Designing a nanobody against nucleoside diphosphate kinase

The surface this nanobody covers on Symbiobacterium thermophilum nucleoside diphosphate kinase is built from helices and loops, with a hydrophobic patch alongside charged and polar residues. All structures and binding effects here are computed, not measured.

The target sequence: MERSFVMVKPDGVQRGLIGEVISRLERRGLKLVAAKLMRVSRELAEEHYAQLKDKPFFPSLIEFITSGPVMAMVWEGPNAISIIRKTMGATNPANAEPGTIRADFACDVSYNVVHGSDGPESAEREIRLWFGEVEPSYSRSVDRWIFPEG

The starting nanobody: EVQLVESGGGVVQPGRSLRLSCAASGFTLSLFDNHWVRQAPGKGLEWIGNIGSNGNTNYNPSLKSLVTISRDDSTNTLYLQMNSLRAEDTAIYYCARGSDYGDYYYDASYLAYWGKGTLVTVSS

Numbering runs sequentially along each chain, following no antibody scheme. Each variant is made from the reference, the best design so far, and its edits carry forward only if it does better.

Compare the S99E plus S109V variant with the reference: which is predicted to bind more tightly? The reference, by far. In the binder's CDR3 loop, Ser99 rests against target Leu52, while Ser109 grazes target Lys55 and Pro56. The variant has no reliable placement. A charge beside leucine may be unwelcome, but either edit could be responsible.

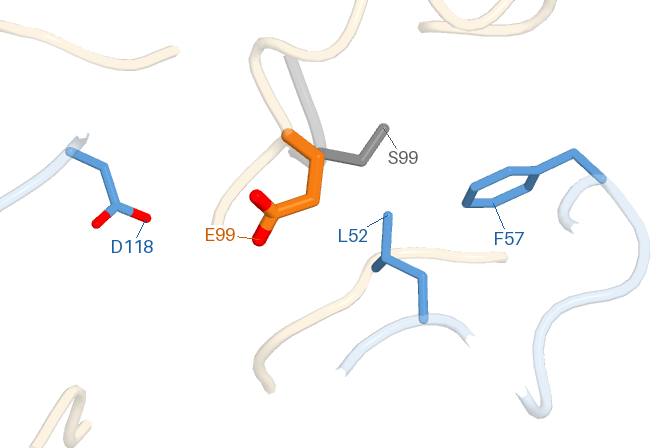
S99E is shown with target Leu52, Phe57 and Asp118, the old side chain gray, the new one orange and target residues blue. Here and below, any dashes link polar atoms that lie close in one sampled model; the text counts only contacts that most of the models share.

Would you say F27I pushes predicted affinity up or down? Down. Both side chains at this CDR1 position only brush target Asp118, so direct contacts explain little. Elsewhere, binder Tyr101 loses its packing against target Ser110, suggesting an indirect effect.

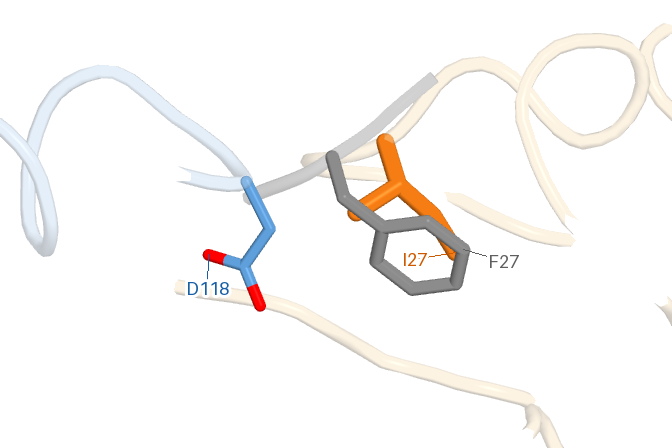
F27I is shown with target Asp118.

Tell me, does F32D affect modelled binding? It seems to: binding weakens. Phe32 in CDR1 lies against target Arg85 and Asp118. Aspartate trades that packing for a salt bridge to Arg85, while binder Asp100 loses its own, so the two carboxylates may compete. Binder Leu31 also leaves target Ser82, and binder Asn54 loses its hydrogen bond to target Glu97.

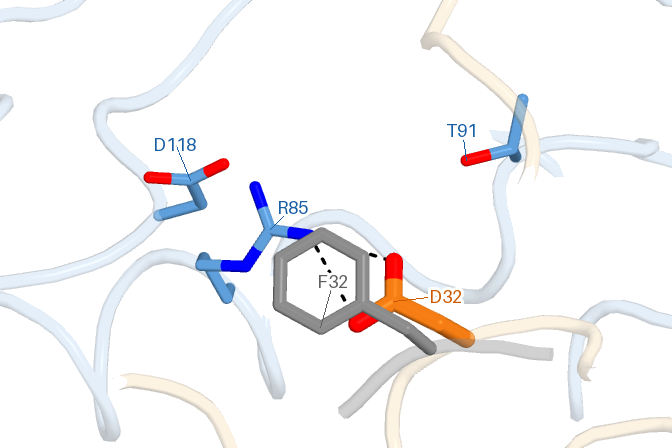
F32D is shown with target Arg85, Thr91 and Asp118.

What's the likely effect of Y110M with A112Y? A large predicted loss in binding. In CDR3, Tyr110 covers target Pro56 and Phe57, and Ala112 skims target Leu52 and Lys55. No dependable complex emerges afterward. Losing a ring that suits proline and phenylalanine could matter, as could added bulk at position 112.

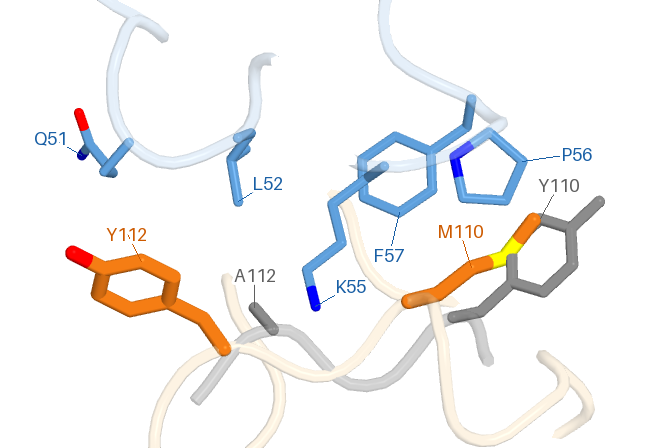
Y110M and A112Y are shown with target Leu52, Lys55, Pro56 and Phe57.

Set S109Y plus L111E beside the reference: which should we expect to bind more tightly? The reference, by a wide margin. Binder Ser109 lightly touches target Lys55 and Pro56, and binder Leu111 makes a backbone hydrogen bond to Lys55. The variant's position is uncertain, and since a backbone bond needs no particular side chain, these contacts leave the loss unexplained.

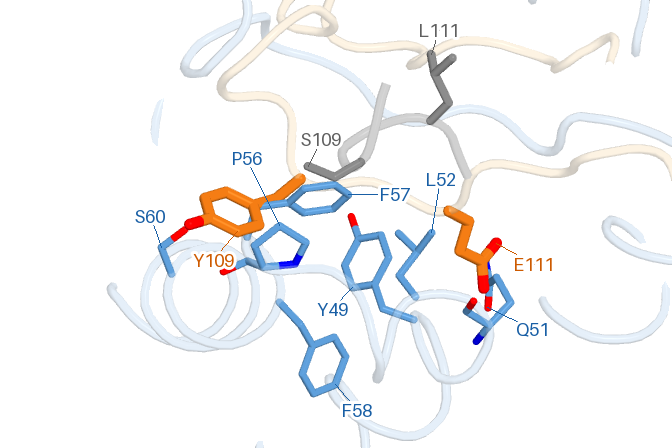
S109Y and L111E are laid onto the earlier design's pose, with target Gln51, Leu52, Pro56 and Phe57.

In your opinion, does F32R with D103Y move computed affinity up or down? Sharply down. Binder Phe32 packs against target Arg85 and Asp118, while Asp103 in CDR3 just reaches target Val109. The variant cannot be placed reliably. The new arginine might repel Arg85, though its effect isn't isolated.

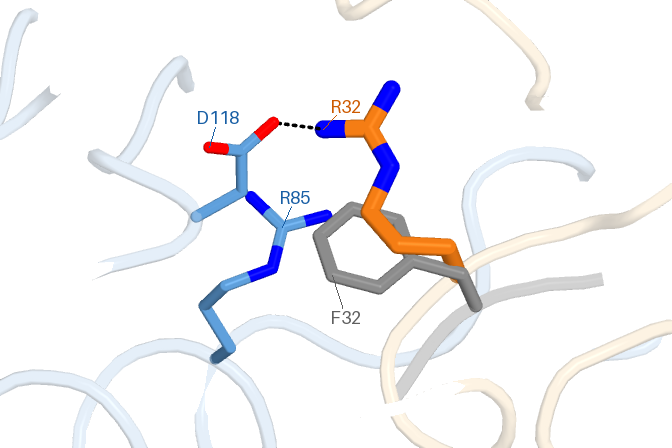
F32R is shown with target Arg85 and Asp118.

Does G26H affect predicted binding? It doesn't appear to. Gly26 in CDR1 skirts target Asp118, Gly119 and Pro120. Histidine also reaches target Glu121, but all these contacts remain glancing. Binder Tyr101 again loses target Ser110, so that contact alone probably doesn't explain F27I. The reference keeps glycine.

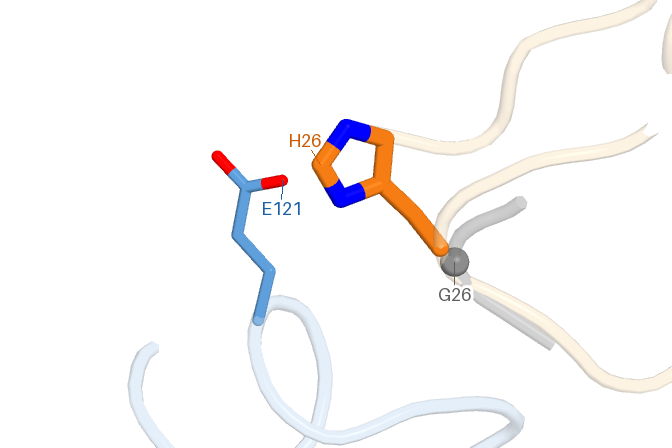
G26H is shown with target Glu121.

What is Y101R likely to do? Weaken binding, by the prediction. Tyr101 in CDR3 nestles against target Phe57, Leu61 and Ser110. Arginine keeps only Leu61, and binder Ser99 stops packing against target Leu52. This largely hydrophobic patch probably offers a charged group little in return for shedding water.

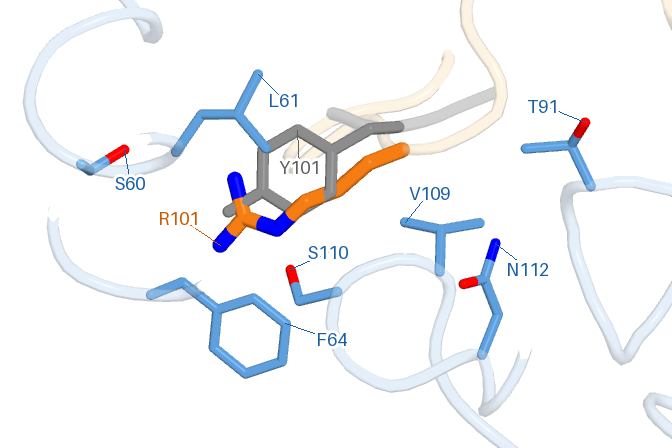
Y101R is shown with target Leu61, Phe64 and Ser110.

Compare R97Y plus L111Y with the reference: which has the tighter modelled binding? The reference, by far. Arg97 in CDR3 packs against target Asp118 and forms a salt bridge with it, while binder Leu111 has its backbone bond to target Lys55. The variant finds no convincing fit. Tyrosine cannot supply that bridge, a plausible cost, although L111Y may contribute.

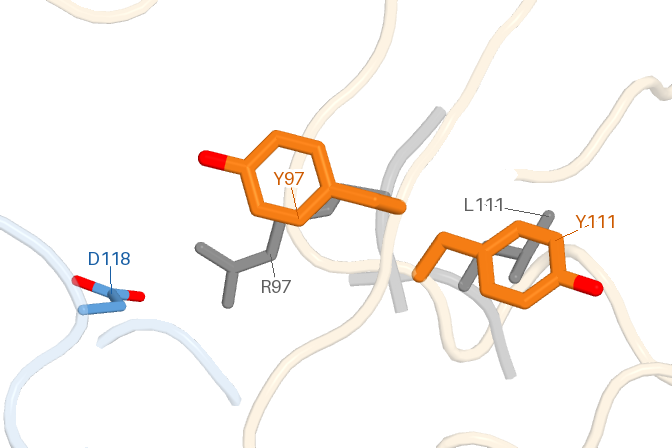
R97Y and L111Y are shown with target Asp118.

I'd welcome your opinion: does Y113R push predicted affinity up or down? Down. The binder exchanges tyrosine's packing against target Gln51 for a salt bridge to target Asp118, and binder Asn54 loses both packing and hydrogen bonding with target Glu97. Asp118 already pairs with binder Arg97, so another arginine may add too little to cover those losses.

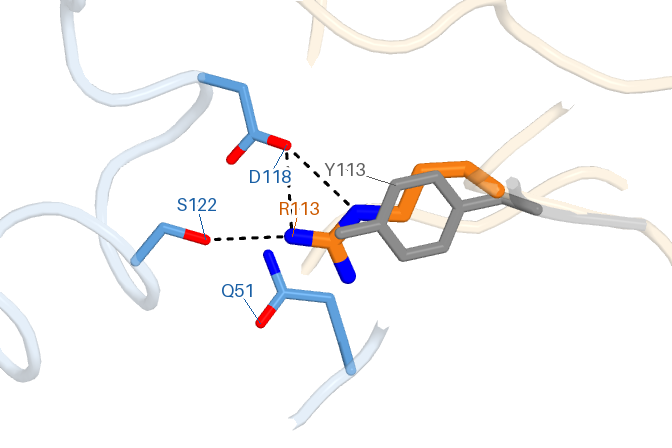
Y113R is shown with target Gln51, Asp118 and Ser122.

Tell me, does D100Y change computed binding? It seems to: binding weakens greatly. Asp100 in CDR3 makes salt bridges to target Arg85 and Arg102, a hydrogen bond to target Thr91 and a backbone hydrogen bond to target Asn112. With tyrosine, no trustworthy arrangement remains. This single edit suggests that a compact carboxylate near those arginines anchors the loop.

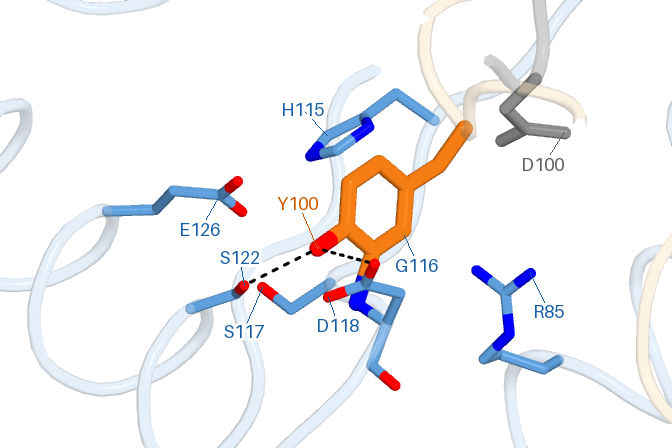
D100Y is shown with target Arg85, His115 and Asp118.

What's the likely effect of G52N with S53E? A predicted gain in binding. In CDR2, Gly52 has no persistent target contact and Ser53 only grazes target Ala90. Now Asn52 brushes target Asn95, while Glu53 packs against Ala90 and hydrogen bonds to the backbone of target Thr91. Longer polar side chains may close a gap, though the credit belongs to the pair. Both edits enter the reference.

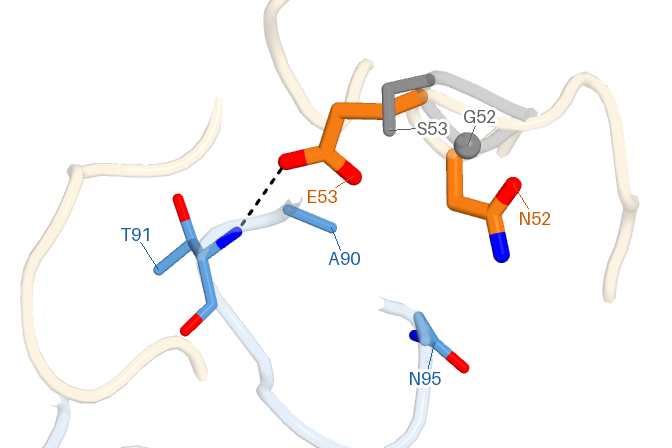
G52N and S53E are shown with target Ala90, Thr91 and Asn95.

Compare S99T plus G102P with this reference: which is predicted to hold more tightly? The reference does. Binder Ser99 now just skims target Phe57 and Thr91, and threonine adds a faint touch on target Leu52. Binder Gly102 grazes target Val109, and proline also grazes target Ser110. Such light contacts don't explain the loss; the edits may constrain CDR3 unfavorably.

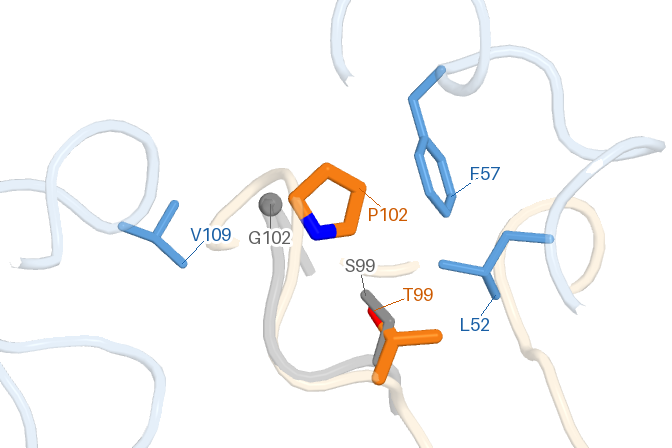
S99T and G102P are shown with target Leu52, Phe57 and Val109.

Do you think Y101M with Y105N moves modelled affinity up or down? Neither direction, it seems. Binder Met101 keeps target Leu61 and swaps target Phe57 for Tyr49. Binder Tyr105's hydrogen bond to target Asn95 disappears, with no lasting contact from asparagine. Methionine may suit the hydrophobic patch better than arginine does, though the two edits could offset each other. Neither is kept.

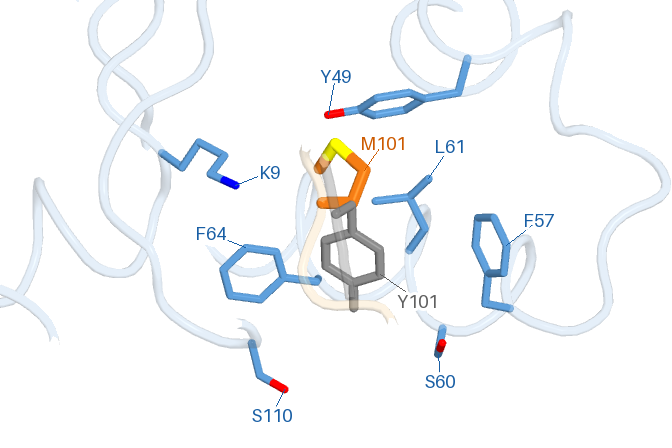
Y101M is shown with target Tyr49, Phe57 and Leu61.

Can you tell me whether G102M affects predicted binding? It seems to: binding improves. Where glycine only brushes target Val109, methionine settles against target Phe57. Binder Asp103 gains packing and a hydrogen bond with target Asn92, although binder Asn54 stops packing against target Glu97. A flexible nonpolar chain plausibly reaches the ring without proline's backbone restriction. The edit joins the reference.

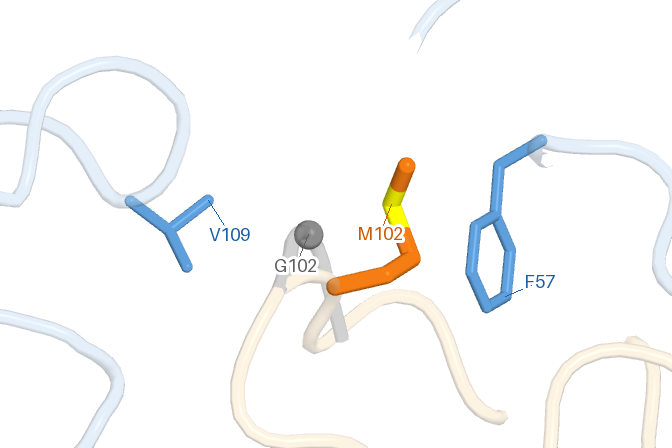
G102M is shown with target Phe57 and Val109.

What would you expect from F32I with S109P? A large loss in computed binding. Binder Phe32's packing against target Arg85 and Asp118 gives way to light touches on target Arg85 and Thr91, and binder position 109 loses its slight contact with target Lys55 and Pro56. The nanobody shifts, bringing its Val2 to target Gln51 and its Phe27 and Thr28 to Asp118. Its Leu31 leaves target Lys86, and its Glu53 loses the bond to Thr91. Either edit could drive this rearrangement.

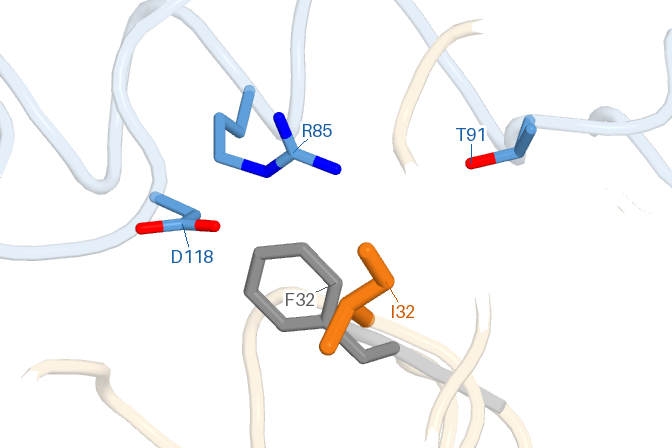
F32I is shown with target Arg85, Thr91 and Asp118.

Compare L31D with the reference: which is predicted to bind more tightly? The reference does. Leu31 in CDR1 rests against target Ser82 and Lys86. Aspartate packs against target Arg85 and forms a salt bridge to Lys86, which also gains a hydrogen bond from binder Ser30. Binder Arg97, however, loses its packing against target Asp118. The new polar contacts apparently fail to repay the lost packing.

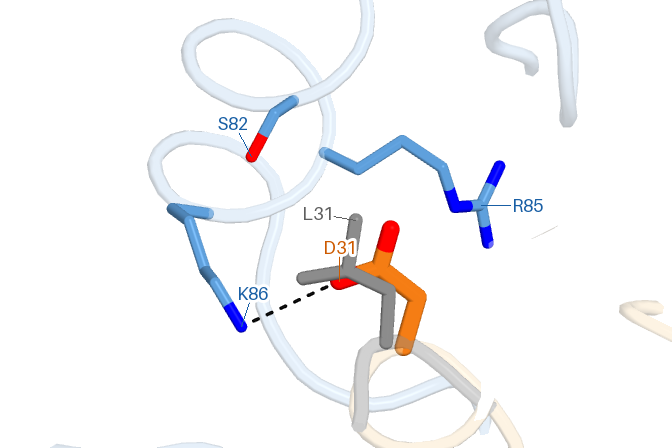
L31D is shown with target Ser82, Arg85 and Lys86.

The best design carries G52N, S53E and G102M. Its interface is modelled with confidence, and its predicted binding is far better than the starting design's.

Its sequence: EVQLVESGGGVVQPGRSLRLSCAASGFTLSLFDNHWVRQAPGKGLEWIGNINENGNTNYNPSLKSLVTISRDDSTNTLYLQMNSLRAEDTAIYYCARGSDYMDYYYDASYLAYWGKGTLVTVSS

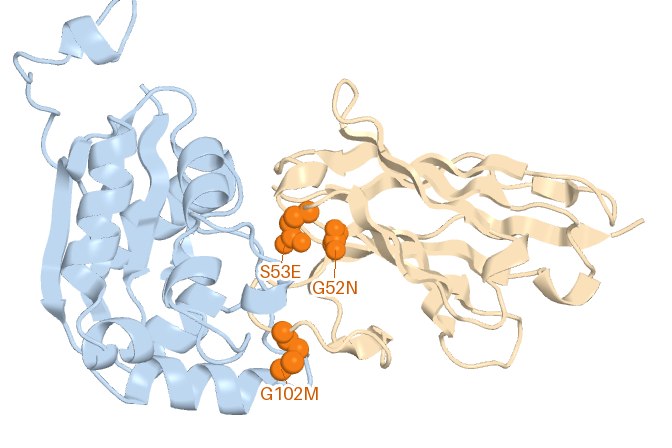
The final complex shows the target in pale blue and the binder in pale orange, with side chains that differ from the start as orange spheres.

What does this target want from a binder? The predictions favor a small acidic residue at binder position 100, facing target Arg85 and Arg102. Around target Pro56, Phe57 and Leu61, they favor uncharged packing: tyrosine or perhaps methionine at binder position 101, methionine at 102 and, less certainly, tyrosine at 110. They also favor the binder's Phe27, nonpolar Leu31, aromatic Phe32 and Tyr113, and the polar pair Asn52 and Glu53. Binder Arg97 supplies a positive partner for target Asp118, though it is never edited alone. The predictions argue against bulky tyrosine at position 100, and against trading packing for charge at 31, 32, 101 or 113, even where a new salt bridge forms.